# Replacements in an antibody Fv against a putative esterase

The target is a putative esterase from Bacillota: MNRTEIRVRYSETDQMGVVYHANYLAWFEVGRVEYLRDIGLDYRAMESQGIMVPVLEVNCKYRHPAKYDDIVTVETRLSEVKRAKFYFEYMVFRKEDSELLATGRTEHIFVDSEFRPINLKKQHPQMWEKLNR

The starting Fv, numbered sequentially along each chain: VH: EVQLVQSGAEVKKPGASVKVSCKASGYTSDEYLVHWVRQAPGQGLEWIGGIQPDLDLIVYRRKFQGRVTMTADTSTSTVYMELSSLRSEDTAVYYCARRKEKITGGVWGQGTLVTVSS VL: DVQVTQSPSSLSASVGDRVTITCRSSQSLDNNPYSNTLSWYLHKPGKAPQLLIYEISNRLSGVPDRFSGSGSGTDFTLTISSLQPEDFATYYCMQSNILTATFGQGTKVEIK

Computed backbone of the complex, before any changes:
Amino acid sequence: MNRTEIRVRYSETDQMGVVYHANYLAWFEVGRVEYLRDIGLDYRAMESQGIMVPVLEVNCKYRHPAKYDDIVTVETRLSEVKRAKFYFEYMVFRKEDSELLATGRTEHIFVDSEFRPINLKKQHPQMWEKLNR
Amino acid sequence: EVQLVQSGAEVKKPGASVKVSCKASGYTSDEYLVHWVRQAPGQGLEWIGGIQPDLDLIVYRRKFQGRVTMTADTSTSTVYMELSSLRSEDTAVYYCARRKEKITGGVWGQGTLVTVSS
Amino acid sequence: DVQVTQSPSSLSASVGDRVTITCRSSQSLDNNPYSNTLSWYLHKPGKAPQLLIYEISNRLSGVPDRFSGSGSGTDFTLTISSLQPEDFATYYCMQSNILTATFGQGTKVEIK
Repeated sequence: MNRTEIRVRYSETDQMGVVYHANYLAWFEVGRVEYLRDIGLDYRAMESQGIMVPVLEVNCKYRHPAKYDDIVTVETRLSEVKRAKFYFEYMVFRKEDSELLATGRTEHIFVDSEFRPINLKKQHPQMWEKLNR
Repeated sequence: EVQLVQSGAEVKKPGASVKVSCKASGYTSDEYLVHWVRQAPGQGLEWIGGIQPDLDLIVYRRKFQGRVTMTADTSTSTVYMELSSLRSEDTAVYYCARRKEKITGGVWGQGTLVTVSS
Repeated sequence: DVQVTQSPSSLSASVGDRVTITCRSSQSLDNNPYSNTLSWYLHKPGKAPQLLIYEISNRLSGVPDRFSGSGSGTDFTLTISSLQPEDFATYYCMQSNILTATFGQGTKVEIK
């Protein structure tokens, strides 16, 4: 599990100071990037080897609004690893009161530079091992 | 250079199953996602699902979940689509297709007519 | 799931006419983390569908340059600049990502 803190910016809020719902997806990306970095699989290194990791599906459930200048904690965990796909789960908390603001799940696939699904275990076994611990 | 050759036409009764094959020639198909698409008489094209054998990757359209099974025989570069509990509205031409370069559906099989009638 | 809707469902045209067909997706394809894209197919009875345009605007090798695709966001078009006798067919847009595909309902282009 990775925990990443984000201070909510004015540009992320609407006229009422409430975070626009699309910005939660950007926060999921921050958490996912930091999780992968922690296990030694940053996106830049993967891309230098011709591996891309597109998002196939994103789900977000909004429970309570985040507001300008809140500090939010994004908890990110790798919930499932299959042969071609893998999944992250997210929980977004307000740091001040520990209120759960949102939950989410993302689905991912490894592809080559032509967006063709690849067998990471066969082609990049050291990367595969980092995902499977 | 890559061609997809499908099995021949089939006539089935309601409640039966049909298994359509799609064989790649030119080189192996197990490393490509193969899609299945159908067209019923007077209707548009309808995506059913896809399979990429080397990844054990199978995706079904929700409408067909529970009735469709896709399998592969990598030794013959052949994928299969089996549709069970057939109904008259399953009468259609069934196509397999795969990507060419970045292009989903750049290569198509010739089609397999499946007729469901009593 | 992304849905796509074509317009019109049919049209009548003469050889030499400019023909435009539109496709609208239920979700924007701009800045596409899902790798969603849009393609155009030609389909004649008794034959397999034929890909014309992939990734919105790229003509498949061997497709005449009278066919062009354009669009962004949710709105996409196929244009045939000068209709030829062999172009009378049904045209489909198809939204796809890496794994899945969804076809529009089709546009039948008929001789006037």

All structures and effects described here are predicted by a model rather than measured, and real binding may differ.

## Light Tyr34 to Leu

Replacing light Tyr34 with Leu in CDR-L1 is predicted to leave binding about the same, so the starting design remains the reference. Tyrosine rests against target Val55 and Leu56, whereas leucine keeps only Leu56. An aliphatic side chain appears sufficient beside this nonpolar patch.

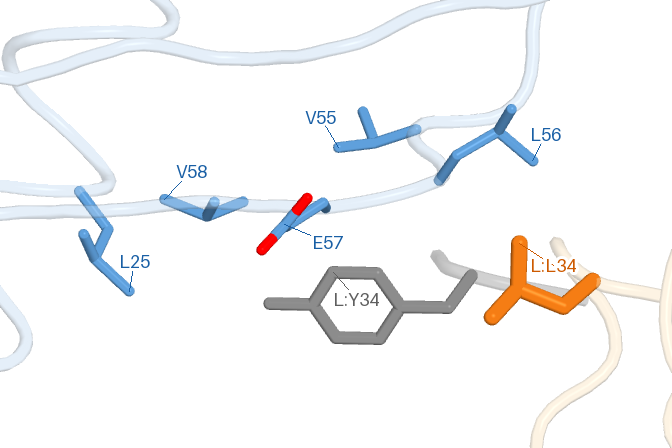
Light Tyr34 (gray) to Leu (orange), with target residues including Val55 and Leu56 in blue. Each close-up shows one of several predicted models, with close polar atoms joined by dashes; the text goes by what most predictions agree on, which may be fewer bonds.

## Heavy Leu57 to Phe

Heavy Leu57 to Phe, in CDR-H2, is predicted to destabilize the complex and is not kept. Leucine fits against target Ala84 and Pro117. The phenylalanine variant cannot be placed reliably, so crowding by the ring is only a possible explanation.

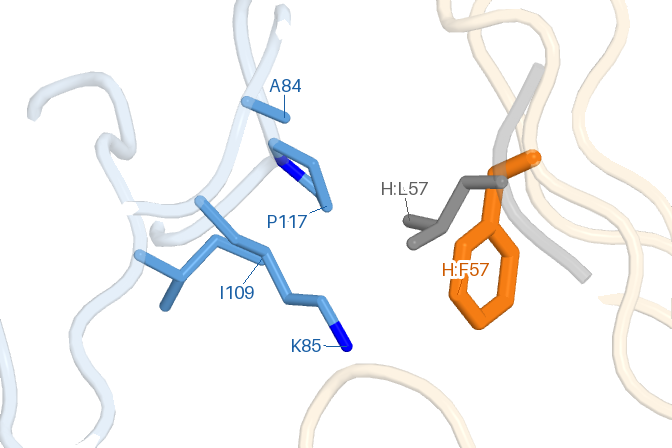
Heavy Leu57 to Phe, with target Ala84, Lys85, Ile109 and Pro117.

## Heavy Thr104 to Arg

In CDR-H3, heavy Thr104 to Arg is predicted to boost binding greatly, and this variant becomes the reference. Threonine has no consistent contact with the target, and the longer, positively charged arginine only grazes target Phe115. These contacts do not explain so large a gain.

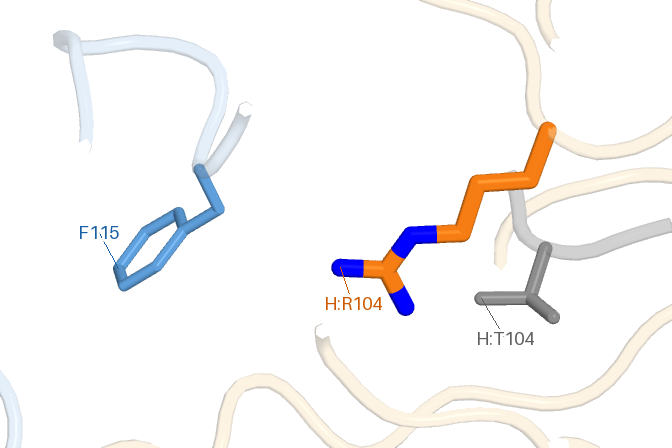
Heavy Thr104 to Arg, with target Phe115.

## Heavy Arg104 to Trp and light Pro33 to Leu

Together, these replacements are predicted to diminish binding, and neither is retained. Tryptophan loses arginine's faint contact with target Phe115. In CDR-L1, leucine brushes target Val55 as well as the Pro54 that proline reaches, while heavy Leu57 loses target Ala84. Either replacement could be responsible.

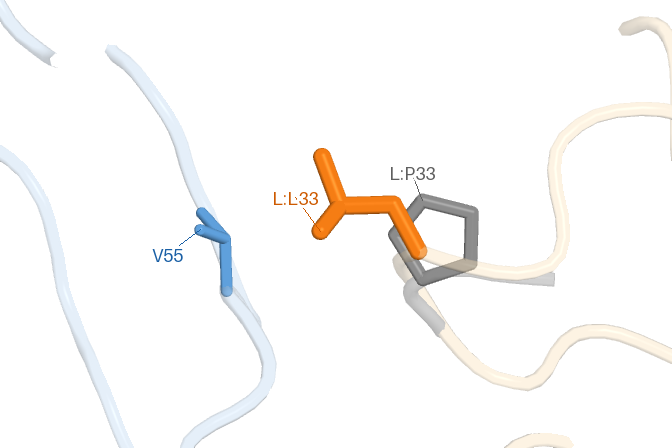
Light Pro33 to Leu, with target Val55.

## Heavy Tyr32 to Phe, heavy Leu57 to Trp and light Tyr34 to Leu

This combination is predicted to destabilize the complex severely, and the reference stands. There, heavy Tyr32 in CDR-H1 lies against target Arg116, heavy Leu57 against target Ala84 and Pro117, and light Tyr34 against target Val55. The variant's own arrangement is uncertain. A poor fit for large rings at heavy position 57 would agree with the phenylalanine result, but tryptophan is not tested alone.

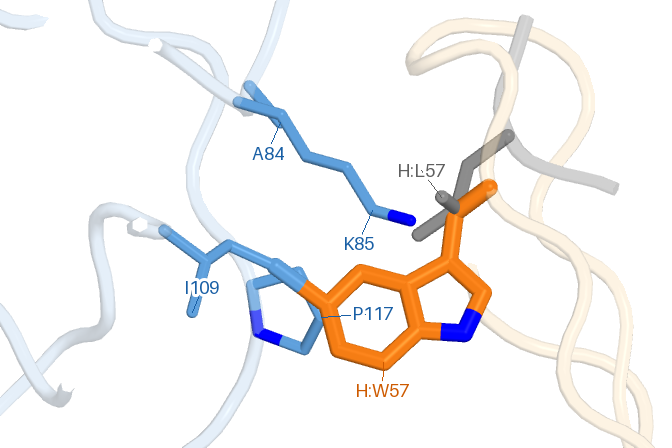
Heavy Leu57 to Trp, with target Ala84, Lys85, Ile109 and Pro117.

## Heavy Asp56 to Glu and light Ser35 to Tyr

Predicted binding is essentially unchanged by this pair, which is not carried forward. In CDR-H2, glutamate preserves aspartate's salt bridge to target Arg83 and adds packing against it. In CDR-L1, tyrosine meets target Phe115 as serine does. The extra bulk seems tolerated without net benefit.

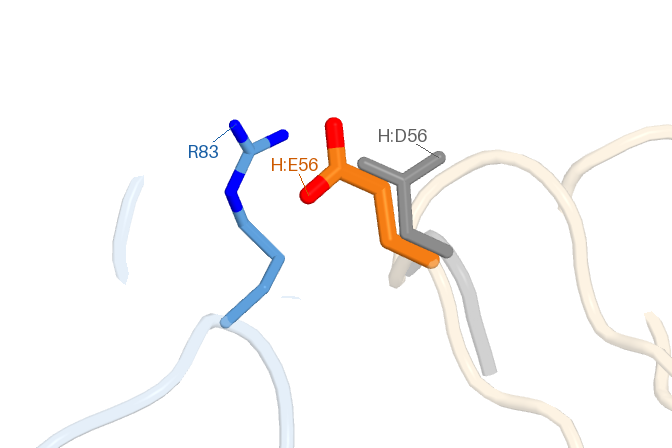
Heavy Asp56 to Glu, with target Arg83.

## Light Pro33 to Leu and light Ser35 to Asp

These CDR-L1 replacements are predicted to diminish binding and are dropped. Leucine again adds a marginal contact with target Val55, and aspartate takes serine's place against target Phe115. Heavy Leu57 and Arg99 lose their packing against target Ala84 and Arg116, respectively. A charge beside a nonpolar ring may be costly, as may the loss of proline's rigidity, but the effects cannot be separated.

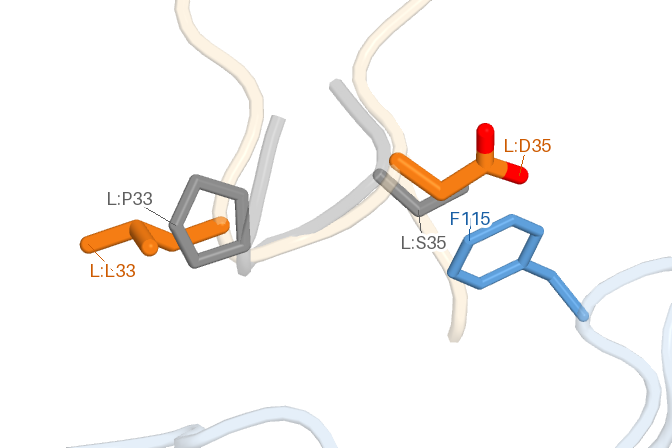
Light Pro33 to Leu and Ser35 to Asp, with target Phe115.

## Heavy Leu55 to Ile

Heavy Leu55 to Ile, in CDR-H2, has little predicted effect on stability, so the reference keeps leucine. Leucine contacts target Arg83, Ala84, Pro117, Ile118 and Asn119. Isoleucine, equal in size but branched nearer the backbone, gives up Arg83 and Ile118, suggesting some latitude in how this surface is covered.

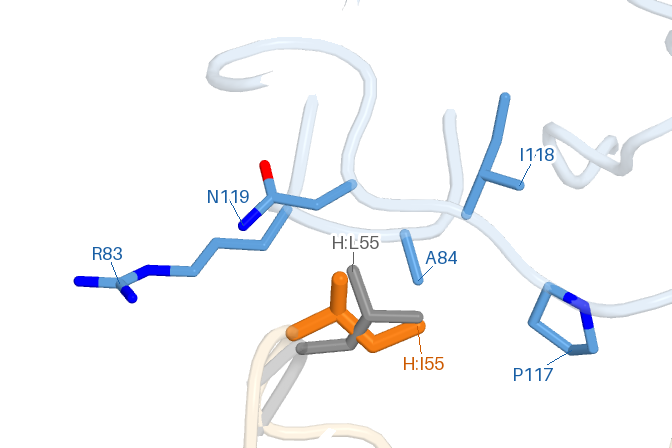
Heavy Leu55 to Ile, with target Arg83, Ala84, Pro117, Ile118 and Asn119.

## Light Asn32 to Val, light Pro33 to Phe and light Ile98 to Asn

The variant carrying these replacements is predicted to diminish binding sharply and is set aside. In the reference, light Asn32 and Pro33 have little or no target contact, whereas light Ile98 in CDR-L3 nestles among target Pro54, Ile109, Val111, Phe115 and Pro117. Polar asparagine would suit that hydrophobic patch poorly. This remains an inference, since the replacements come together and yield no dependable structure of the complex.

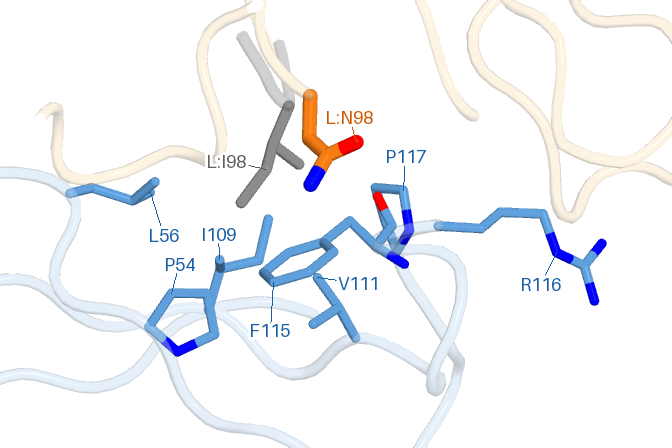
Light Ile98 to Asn, overlaid on the reference structure, with target residues including Pro54, Ile109, Val111, Phe115 and Pro117.

## Heavy Leu55 to Ile, light Tyr34 to Leu and light Ser35 to Gly

Combined, these replacements are predicted to stabilize the complex, and all enter the new reference. Heavy Ile55 keeps target Arg83, Ala84 and Asn119 but releases Pro117 and Ile118, while neighbouring heavy Asp54 gains packing and a hydrogen bond with target Asn119. Light Leu34 trades tyrosine's packing against target Val55 for glancing contacts with Pro54, Val55, Leu56 and Phe115. Glycine loosens serine's contact with target Phe115, and light Leu99 shifts from target Ile109 to Leu56.

The isoleucine and leucine replacements are each neutral in earlier backgrounds, so the gain may come from glycine letting CDR-L1 settle differently, or from the combination.

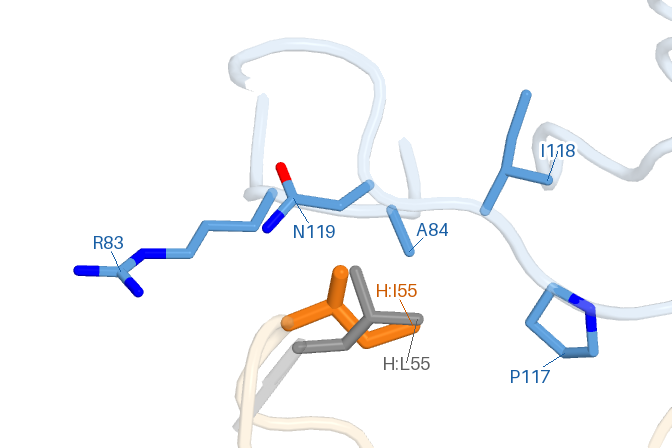
Heavy Leu55 to Ile, with target Arg83, Ala84, Pro117, Ile118 and Asn119.

## Heavy Ile55 to Val, light Ile98 to Leu and light Leu99 to Pro

A large destabilization is predicted for this variant, leaving the reference as it is. Of the hydrophobic patch around light Ile98, leucine retains only target Pro117, and the adjacent proline loses light Leu99's contact with target Leu56. Heavy Val55 exchanges target Arg83 for Ile118. Hydrogen bonds from heavy Asp54 to target Asn119 and from heavy Arg99 to the target Phe115 backbone also disappear. Some new packing forms elsewhere, but the disengagement of CDR-L3 plausibly outweighs it.

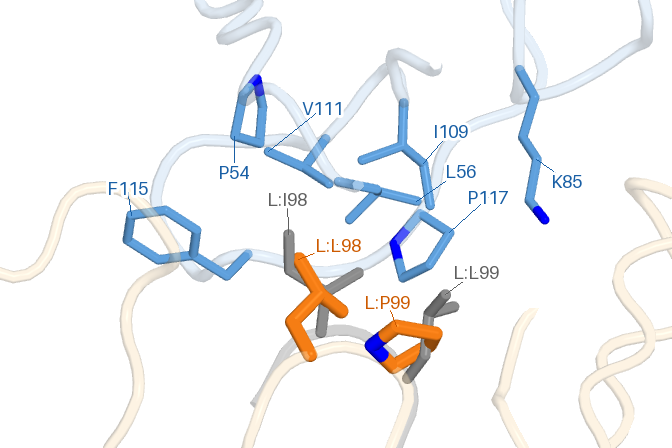
Light Ile98 to Leu and Leu99 to Pro, with target residues including Pro54, Leu56, Ile109, Val111, Phe115 and Pro117.

## Light Leu34 to Phe

Phenylalanine in place of light Leu34 is predicted to diminish binding, so leucine stays. The ring settles against target Val55 and gives up leucine's faint contacts with Pro54, Leu56 and Phe115. Heavy Asp54 also loses its packing with target Asn119, which may reflect a small shift of the Fv.

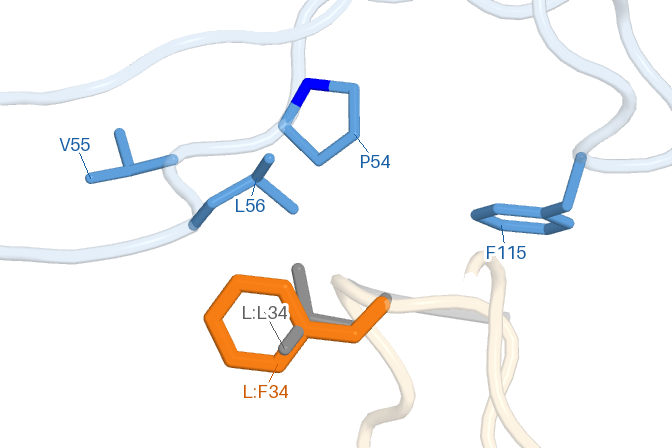
Light Leu34 to Phe, with target Pro54, Val55, Leu56 and Phe115.

## Light Leu34 to Tyr

Returning light Leu34 to Tyr is predicted to destabilize the complex and is not adopted. Tyrosine sits more firmly against target Pro54 and Val55 but no longer reaches Leu56 or Phe115. Because leucine and tyrosine are about equivalent in the starting design, the preference for leucine over a ring probably depends on the intervening replacements, perhaps light Gly35.

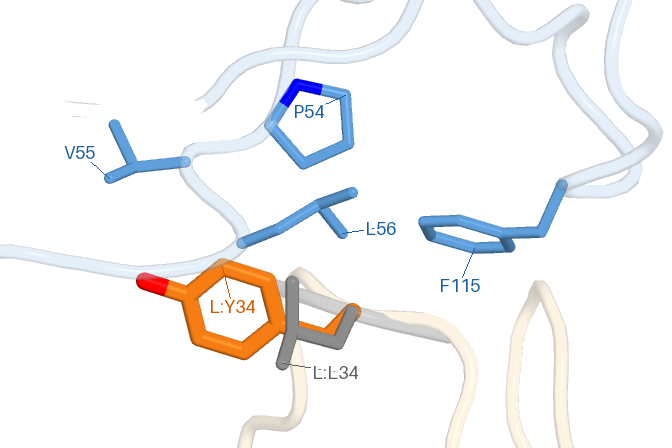
Light Leu34 to Tyr, with target Pro54, Val55, Leu56 and Phe115.

## Heavy Lys102 to Gly

Predicted binding holds steady when heavy Lys102 in CDR-H3 becomes Gly, and the reference retains lysine. Lysine lies against target Glu114, which glycine scarcely reaches, and heavy Asp54 loses its packing with target Asn119. Despite the opposite charges, the lysine contact appears to contribute little.

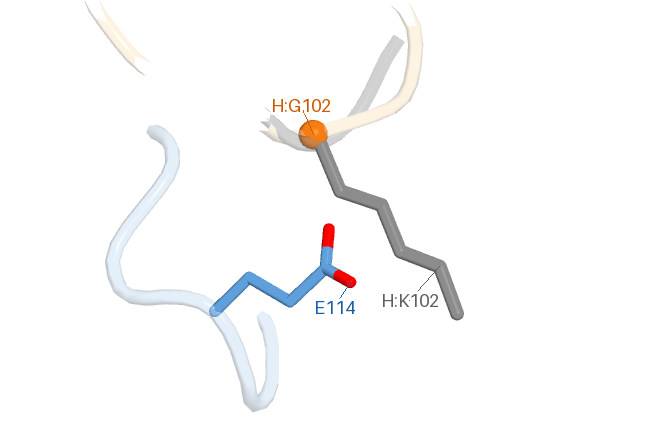
Heavy Lys102 to Gly, with target Glu114.

## Heavy Glu31 to Tyr and light Pro33 to Arg

This pair is predicted to boost binding and becomes part of the reference. In CDR-H1, tyrosine keeps the backbone hydrogen bond to target Arg116 and replaces glutamate's salt bridge to target Lys122 with a hydrogen bond. Light Arg33, like proline, only skims target Pro54 and Phe115. Heavy Ile55 gains target Pro117 and light Leu99 regains target Ile109, although heavy Asp54 loses packing with target Asn119. The added nonpolar contact may explain the gain, which cannot be assigned to either replacement alone.

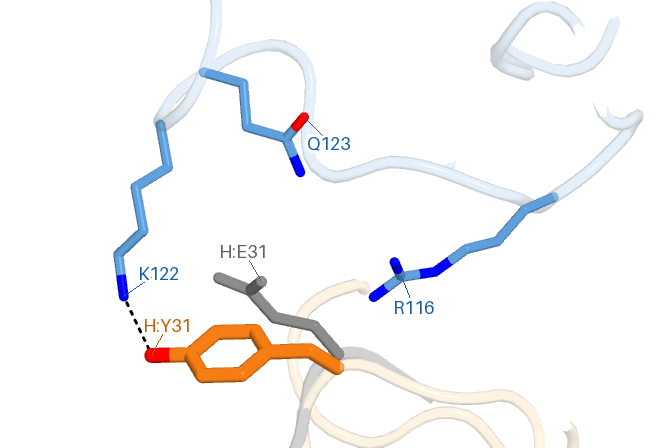
Heavy Glu31 to Tyr, with target Arg116, Lys122 and Gln123.

## Heavy Asp54 to Leu and heavy Arg99 to His

These replacements, in CDR-H2 and CDR-H3, are predicted to destabilize the complex strongly and are not kept. Leucine preserves the backbone hydrogen bond to target Arg83 but loses aspartate's bonds to target Asn119. Arginine hydrogen bonds to the backbone of target Glu114 and Phe115 and lies along Arg116, whereas the shorter histidine makes no lasting contact. Hydrogen bonds from heavy Tyr31 to target Arg116 and heavy Gln52 to target Pro117 also vanish. New packing by heavy Tyr31 and Tyr32 apparently cannot make up for this polar network.

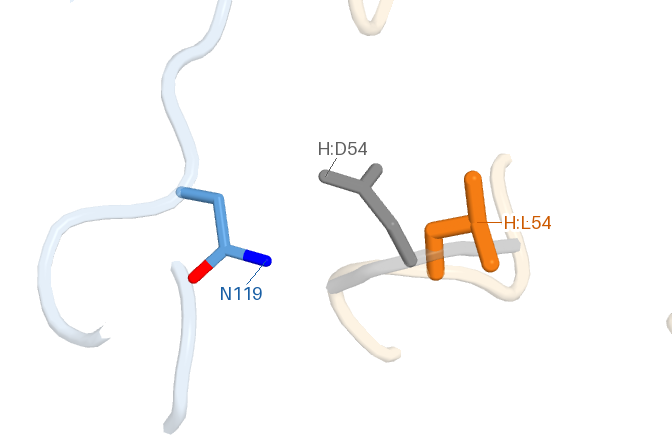
Heavy Asp54 to Leu, with target Asn119.

## The resulting design and what the target favors

The best design overall carries heavy Glu31 to Tyr, Leu55 to Ile and Thr104 to Arg, with light Pro33 to Arg, Tyr34 to Leu and Ser35 to Gly. Together these are predicted to boost binding greatly over the start, and the interface is modelled with confidence.

Its sequence is: VH: EVQLVQSGAEVKKPGASVKVSCKASGYTSDYYLVHWVRQAPGQGLEWIGGIQPDIDLIVYRRKFQGRVTMTADTSTSTVYMELSSLRSEDTAVYYCARRKEKIRGGVWGQGTLVTVSS VL: DVQVTQSPSSLSASVGDRVTITCRSSQSLDNNRLGNTLSWYLHKPGKAPQLLIYEISNRLSGVPDRFSGSGSGTDFTLTISSLQPEDFATYYCMQSNILTATFGQGTKVEIK

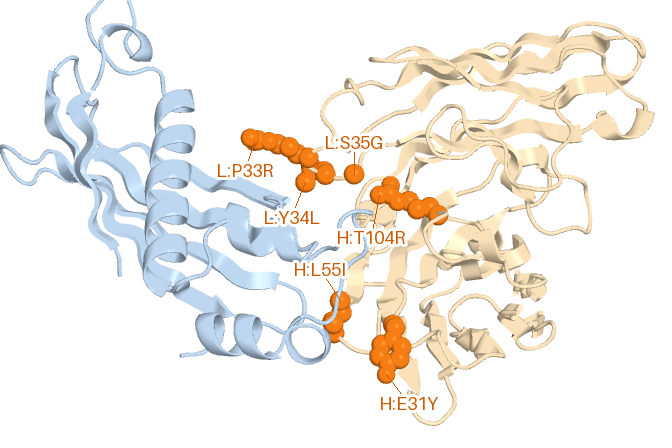
The whole final complex, with the target in pale blue, the binder in pale orange and side chains that differ from the start as orange spheres.

The predictions favor aliphatic side chains on the target's nonpolar surfaces. Light Ile98 covers target Pro54, Ile109, Val111, Phe115 and Pro117, with light Leu99 and Leu34 alongside at target Leu56. Heavy Leu57 and either Ile or Leu at heavy position 55 cover target Ala84 and Pro117.

Along the target stretch from Glu114 to Asn119, they favor hydrogen bonding partners: heavy Arg99 and Gln52 for its backbone and heavy Asp54 for Asn119, with heavy Tyr31 and Tyr32 at Arg116. Heavy Arg104 is strongly preferred to threonine for reasons the contacts leave open, while heavy Tyr31, light Arg33 and light Gly35 are supported only in combinations.

The predictions disfavor aromatic rings at heavy position 57 and, in the later background, at light position 34. Variants with several replacements also argue, less directly, against leucine at light position 33, disturbing light Ile98 and Leu99, or giving up the hydrogen bonds of heavy Asp54 and Arg99.